The target is a C4-type zinc ribbon domain-containing protein from Opitutae.

Target sequence: MPDPQIQKLLILQDRDVSLQKIEQELARIPQERSSIDGKISSEQANVEAARSNLKSMELQRSELDSEVQAKEATIERFRKQQLEVKKNDEYRALTQQIEQAQSEIGTLEEQEIEVLLEIDSLTETFEADKGEIELRIKDLQRLLGVLADKESNLKASVEAAQSELSAARADIDEDSLGHYDRVRKLVKRAPYIARIESHKCGGCHLRVSNEVSRDAMNAGELHYCDQCARIVYA

Starting nanobody, numbered sequentially like the target: QVQLQESGGGLVQAGGSLRLSCTTSGFTSSIVSISWFRQAPGEEREFVGRIHVSRGTTRYADSVKGRFTISRDNAKNTFYLQMNSLKTEDTAVYYCAAGVRLSNLLYWGQGTQVTVSS

Backbone model:
Amino acid sequence: MPDPQIQKLLILQDRDVSLQKIEQELARIPQERSSIDGKISSEQANVEAARSNLKSMELQRSELDSEVQAKEATIERFRKQQLEVKKNDEYRALTQQIEQAQSEIGTLEEQEIEVLLEIDSLTETFEADKGEIELRIKDLQRLLGVLADKESNLKASVEAAQSELSAARADIDEDSLGHYDRVRKLVKRAPYIARIESHKCGGCHLRVSNEVSRDAMNAGELHYCDQCARIVYA
Amino acid sequence: QVQLQESGGGLVQAGGSLRLSCTTSGFTSSIVSISWFRQAPGEEREFVGRIHVSRGTTRYADSVKGRFTISRDNAKNTFYLQMNSLKTEDTAVYYCAAGVRLSNLLYWGQGTQVTVSS
Repeated sequence: MPDPQIQKLLILQDRDVSLQKIEQELARIPQERSSIDGKISSEQANVEAARSNLKSMELQRSELDSEVQAKEATIERFRKQQLEVKKNDEYRALTQQIEQAQSEIGTLEEQEIEVLLEIDSLTETFEADKGEIELRIKDLQRLLGVLADKESNLKASVEAAQSELSAARADIDEDSLGHYDRVRKLVKRAPYIARIESHKCGGCHLRVSNEVSRDAMNAGELHYCDQCARIVYA
Repeated sequence: QVQLQESGGGLVQAGGSLRLSCTTSGFTSSIVSISWFRQAPGEEREFVGRIHVSRGTTRYADSVKGRFTISRDNAKNTFYLQMNSLKTEDTAVYYCAAGVRLSNLLYWGQGTQVTVSS
């Protein structure tokens, strides 16, 4: 049975390790959130790219239609001019200009139909893809909600663990705390306090001296592993 | 309400003839073109032919050129696809589609089945 000083330090270590574990889980939350947010952003970008492509095709169709309307206005102007001319050469020249403009309209209207066919195909694909993407986004948003709940629980646990740690520290004399804190800084990983078993330190697993093994049974003083400097007890 | 309705499909023997109709109604803007497409089960939709409404010019897929003819009635609300020298590979659902001025939509009929037996 360890002396009361060691028992208090073991409680302190337990509170310290508990807090460290909770803090580690909490520190992972931002990365997990960022990963989910990145997936949502990627899905939203895919929908927006598809929407932009469809809008571009619709604009192309509208531009072709505007060209057709302009050429139709030209034809109407030439037909009005034909009513006013008296020479056969002038009439035939206007007839040829009208026929050329009609041929150009035909070409533009063929292009317009090809664009309409592409719009039709893209619209079908877009509505199907959008539906699937929206379902995936909803699932990702649900995961964000789960993660937010986990974060809230971890934050409450940090507050409780910090309170328990403070209480454990308040029960220990300042000199013993100083030694514990020094060991905590030197040793990178718990435990900071280790039992000696079969002349071995329970922290680094190396053999301690016979003197340290014998002296660790004495109450009222802290003893240290020869190898790793952890606080040791029998 | 804009509508295209195909009719005239059915069963015909190879070498026979069939005339499909595409009746248009409810269009407030000018129809620019009427196109015919066909689709066999498990296949992509295939262009068959097109008529430019105001010019009367026609264009056909190579697979039907010389056998199929597109025309328009005097009332100008019905378009025909005359199919001659039919082959078993002509078996498909046939659709008409309208391109309309000032619209981003290509308007489709419901389709009519043509089956050519050997």

All structures and binding outcomes here are computed predictions, not measurements.

The starting binder has no reliably placed contacts. With R55S in CDR2 and R101H in CDR3, would it hold the target more firmly?

No, less firmly, by prediction, so the start remains the running best. The variant has no dependable pose either, and contacts cannot explain the difference.

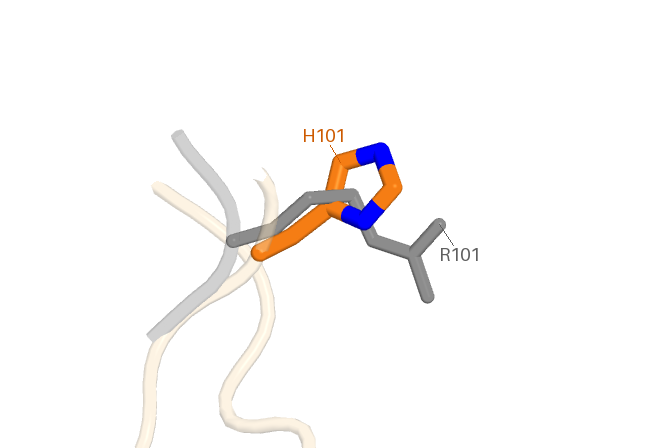
R101H is shown with the old binder laid onto the new pose, old side chain gray and new orange, with no target residue (blue in other close-ups) near enough to draw. These views use one predicted model apiece and draw its polar contacts as dashes; only those that persist from model to model count as bonds in the text.

Do the CDR3 substitutions G99L and L105K, made on that same unplaced start, improve the fit to the target?

Yes, predicted binding improves greatly, and this design becomes the running best. It settles against a helical surface, with binder L99 against target E109 and I113, and binder K105 grazing target L116 and D120. Leucine may add packing and lysine may suit the acidic surroundings, but their shares cannot be separated.

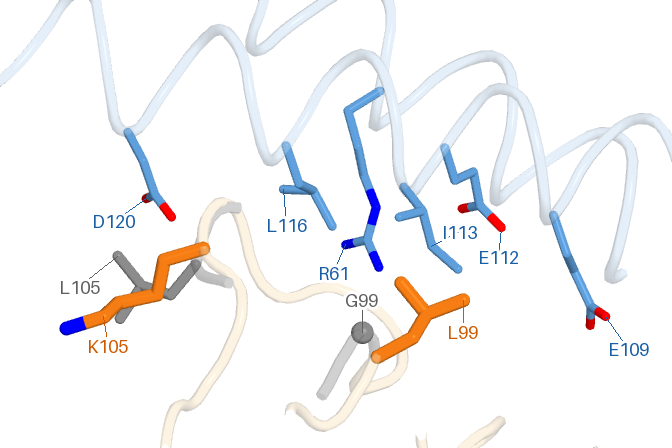
G99L and L105K are shown with target R61, E109, E112, I113, L116 and D120.

Beside K105, binder L106 rests on target L116 and L117. How do K105M and L106A together affect binding?

Very unfavourably, in the prediction. The binder is no longer reliably placed. Losing a positive charge, shrinking a hydrophobic contact, or both could be responsible.

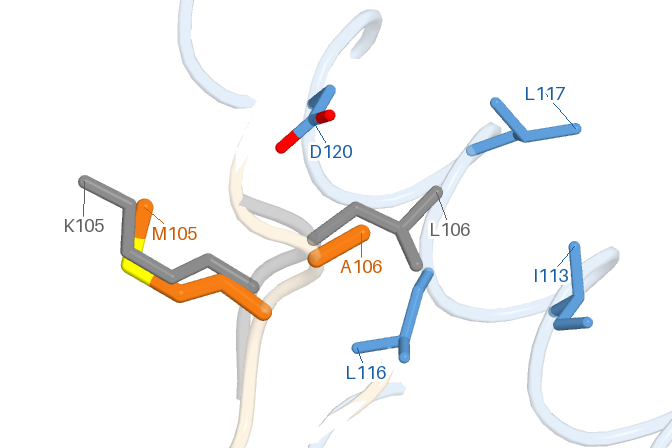
K105M and L106A are laid onto the earlier pose beside target I113, L116, L117 and D120.

Binder V32, in CDR1, lies against target E109. Does V32H leave binding better or worse than in the running best?

Predicted binding is far worse, and no trustworthy pose remains. The larger, more polar histidine probably does not fit where valine does.

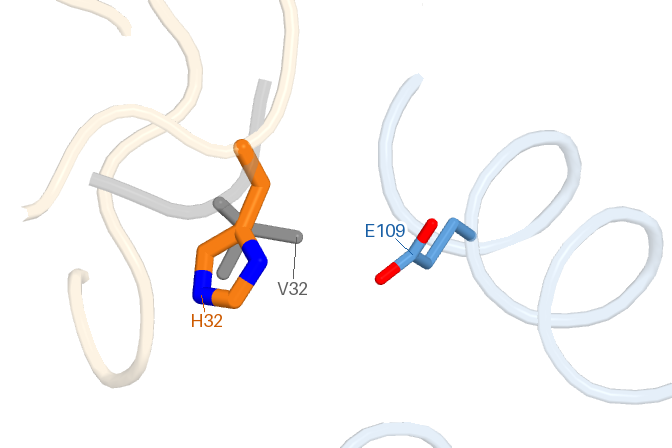
V32H is shown with target E109.

Binder R55 forms a salt bridge with target E109, and binder N104, in CDR3, leans on target E58. What is the effect of R55Y with N104D?

Neutral: predicted binding is about the same, and neither substitution is kept. Binder Y55 meets target Q102, and binder R50 gains packing against target E110, while binder D104 sits near the like-charged target E58. New packing may offset less favourable electrostatics.

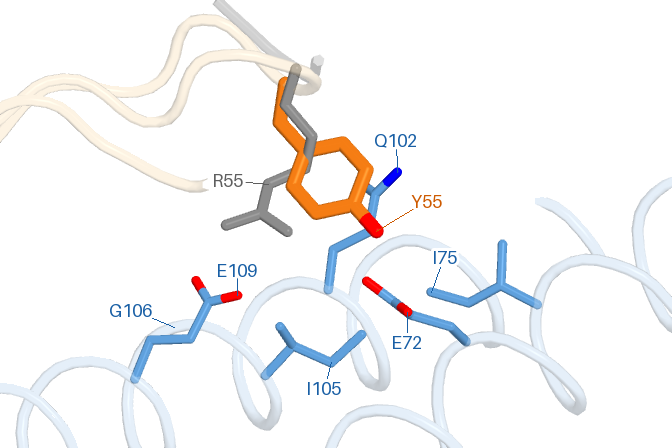
R55Y is shown with target E72, I75, Q102, I105, G106 and E109.

Binder R59, in CDR2, packs and pairs its charge with target E110, while binder L106 covers target L116 and L117. What do R59Y and L106Y do to affinity?

They sharply reduce predicted affinity, leaving the pose uncertain. Tyrosine cannot replace the salt bridge and may be too bulky for the leucine patch, though neither substitution is tested alone.

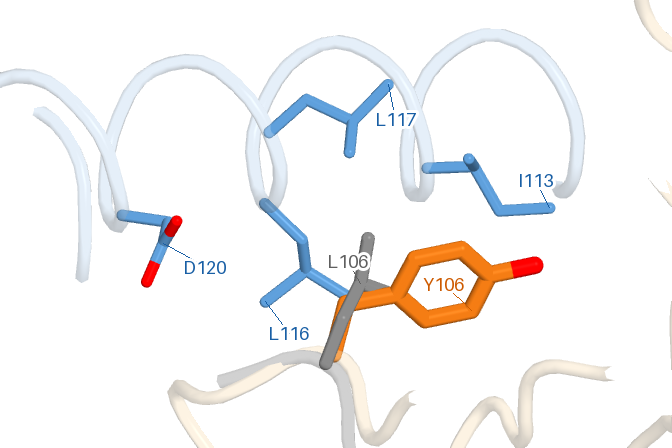
L106Y is shown with target I113, L116, L117 and D120.

In CDR3, binder S103 makes a backbone hydrogen bond to target R61, and binder N104 touches target E58. Would S103T and N104D give a firmer hold?

No, the modelled hold is weaker. Binder T103 keeps the backbone bond, and D104 forms a salt bridge with target R61. These contacts do not explain the loss, although an acid near target E58 may carry a cost.

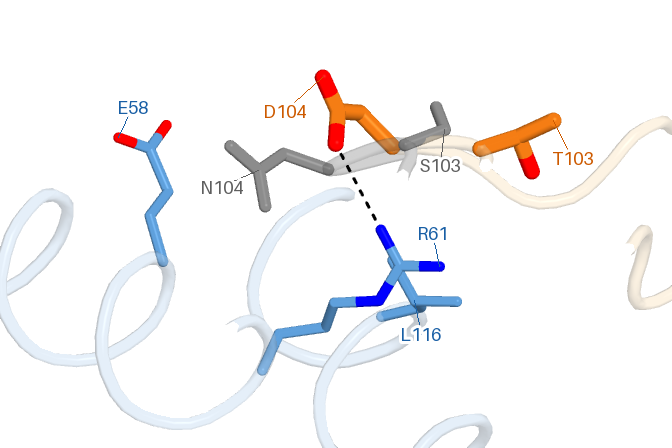
S103T and N104D are shown with target E58, R61 and L116.

Binder R50 and R59, both in CDR2, form salt bridges with target E110, and R50 also lies against target I113. Do R50N and R59G make the surfaces more complementary?

No, predicted binding worsens greatly, and the binder has no convincing placement. Removing both positive charges probably costs it its grip on this acidic stretch.

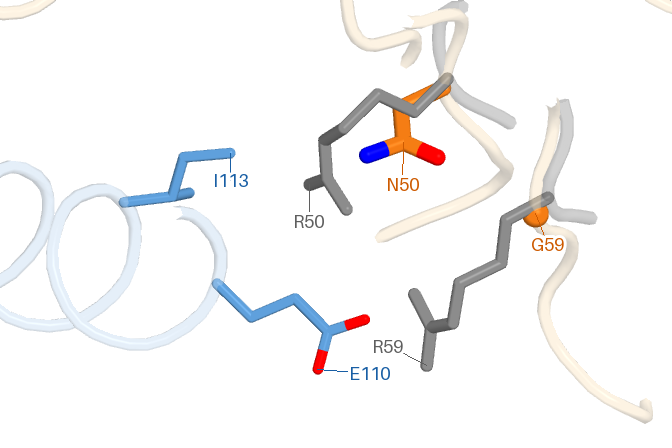
R50N and R59G are shown with target E110 and I113.

Binder K105 still skims target L116 and D120, with binder L106 on target L116 and L117. How would you characterise K105F with L106I?

Strongly unfavourable: computed binding suffers, and no reliable pose emerges. Isoleucine is as hydrophobic as leucine, so its different branching, or the exchange of lysine's charge for a bulky ring, may be the cause.

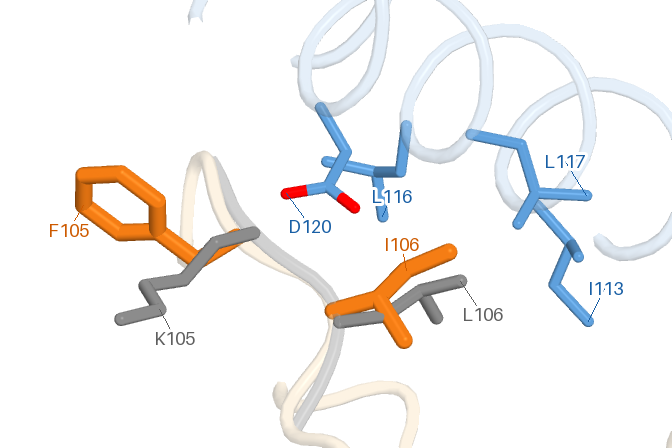
K105F and L106I are shown with target I113, L116, L117 and D120.

In CDR3, binder L99 contacts target E109 and I113, while binder L102 only brushes target R61, D65 and Q69. Is binding better or worse with L99N and L102G?

Better, as predicted, and both join the running best. Binder N99 still meets target I113, and binder G102 lightly touches target R61 and D65. Target R61 gains a hydrogen bond from binder N104 and loses one with the backbone of binder V100. Shedding hydrophobic side chains among charged residues may help, as may a more flexible loop.

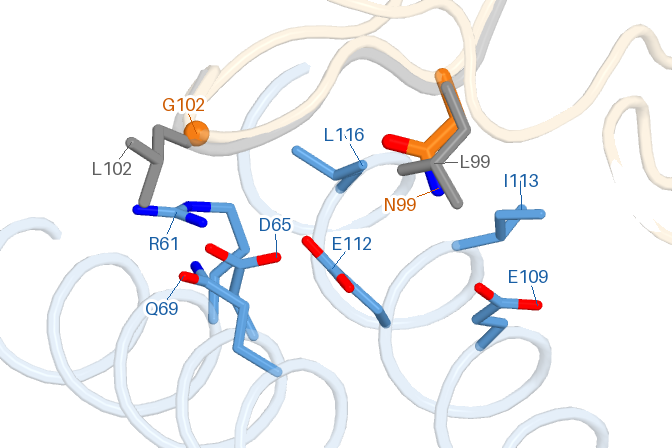
L99N and L102G are shown with target R61, D65, Q69, E109 and I113.

Binder N104 now touches target E58 and hydrogen-bonds to target R61, while binder K105 grazes target L116 and D120. What is the effect of N104D with K105W?

Strongly negative for predicted binding. Binder D104 forms a salt bridge with target R61 but presses against the like-charged E58, and binder W105 only skims target L116. The pair makes the loop more negative, which probably suits this acidic surface poorly.

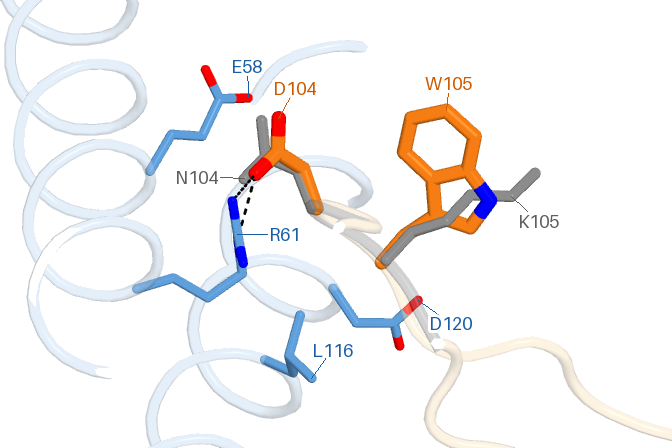
N104D and K105W are shown with target E58, R61, L116 and D120.

Binder S33, in CDR1, just reaches target I113, and binder R101 forms salt bridges with target D65 and E72. What happens to affinity with S33K and R101M?

Expected affinity falls steeply, and the pose becomes unreliable. Methionine cannot make those salt bridges, and lysine may crowd the space serine occupies. Net charge is unchanged, which suggests that where a charge sits matters.

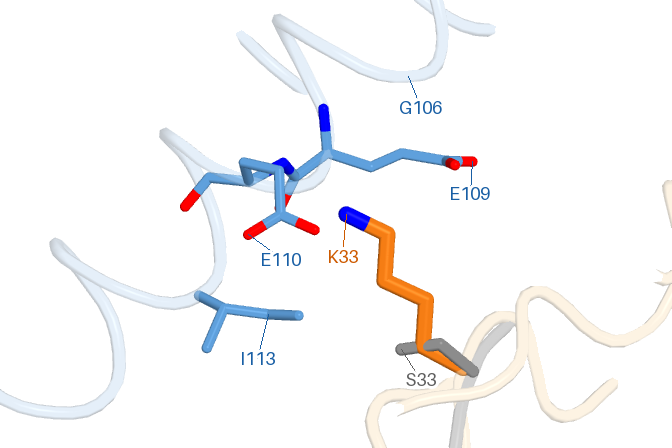
S33K is laid onto the earlier pose beside target G106, E109, E110 and I113.

Binder R55 retains its salt bridge with target E109. With R55L alone, would the binder hold on more firmly?

Yes, more firmly in the prediction, and this becomes the running best. Binder L55 nestles against target I75. Binder H52 gains packing and a hydrogen bond with target E72, and binder R50 now lies against target E109. Lost are the salt bridge from R50 to target E110 and a hydrogen bond from binder W108 to target D120. The hydrophobic contact and the shifts around it apparently outweigh the lost polar bonds.

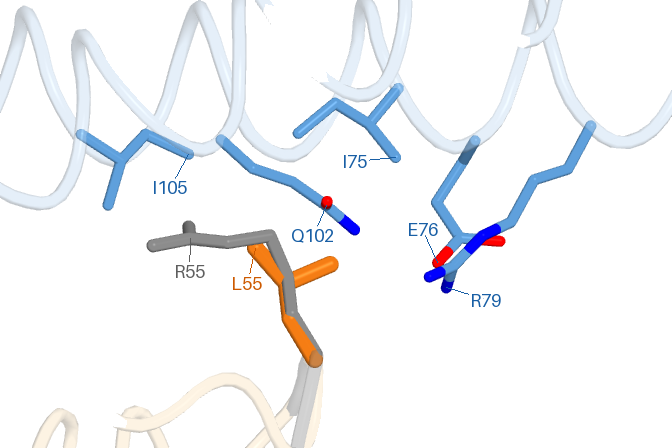
R55L is shown with the old binder laid onto the new pose, beside target I75, E76, R79, Q102 and I105.

Binder L106 now spans target I113, L116 and L117. Does L106A improve the fit?

No, predicted binding worsens, so leucine stays. Binder A106 reaches only target L116. Farther away, binder H52 loses contact with target I105, and binder R59 loses its hydrogen bond to the backbone of target S103. Alanine seems too small to cover the hydrophobic patch and steady the binder.

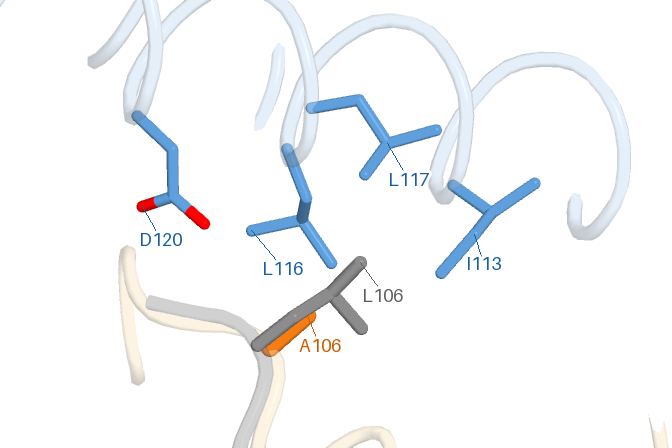
L106A is shown with target I113, L116, L117 and D120.

The best design overall carries R55L, G99N, L102G and L105K relative to the start. It has a confidently modelled interface and is predicted to bind far better.

Its sequence: QVQLQESGGGLVQAGGSLRLSCTTSGFTSSIVSISWFRQAPGEEREFVGRIHVSLGTTRYADSVKGRFTISRDNAKNTFYLQMNSLKTEDTAVYYCAANVRGSNKLYWGQGTQVTVSS

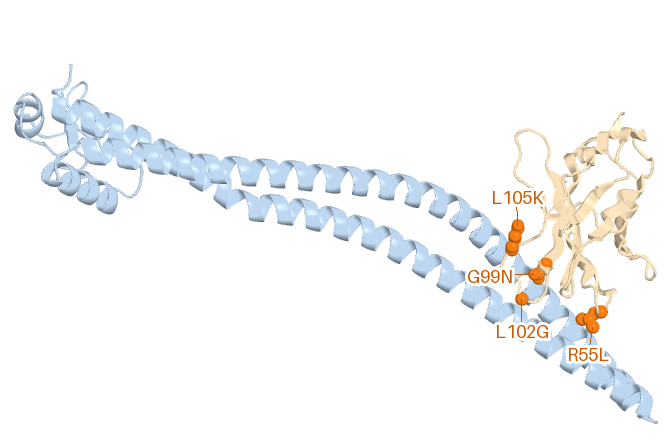
The whole final complex is shown with the target pale blue, the binder pale orange and side chains that differ from the start as orange spheres.

On these largely acidic helices, the predictions favour well-placed positive charges: binder R101 against target D65 and E72, and binder R59 against target E110. Binder R50, lying on target E109 and I113, and binder K105 also appear worth keeping, although the evidence for all of these comes from paired substitutions.

They favour leucine where the target is hydrophobic, with binder L55 on target I75 and binder L106 on target I113, L116 and L117. Elsewhere, the binder does well with N99 and G102 together, with H52 hydrogen-bonding to target E72 and E109, and with a neutral N104 between target E58 and R61.

In the binder, the predictions argue against histidine at 32, alanine at 106, and combinations that strip the charge from 50, 59, 101 or 105. No design with aspartate at 104 improves predicted binding, even when it forms a salt bridge.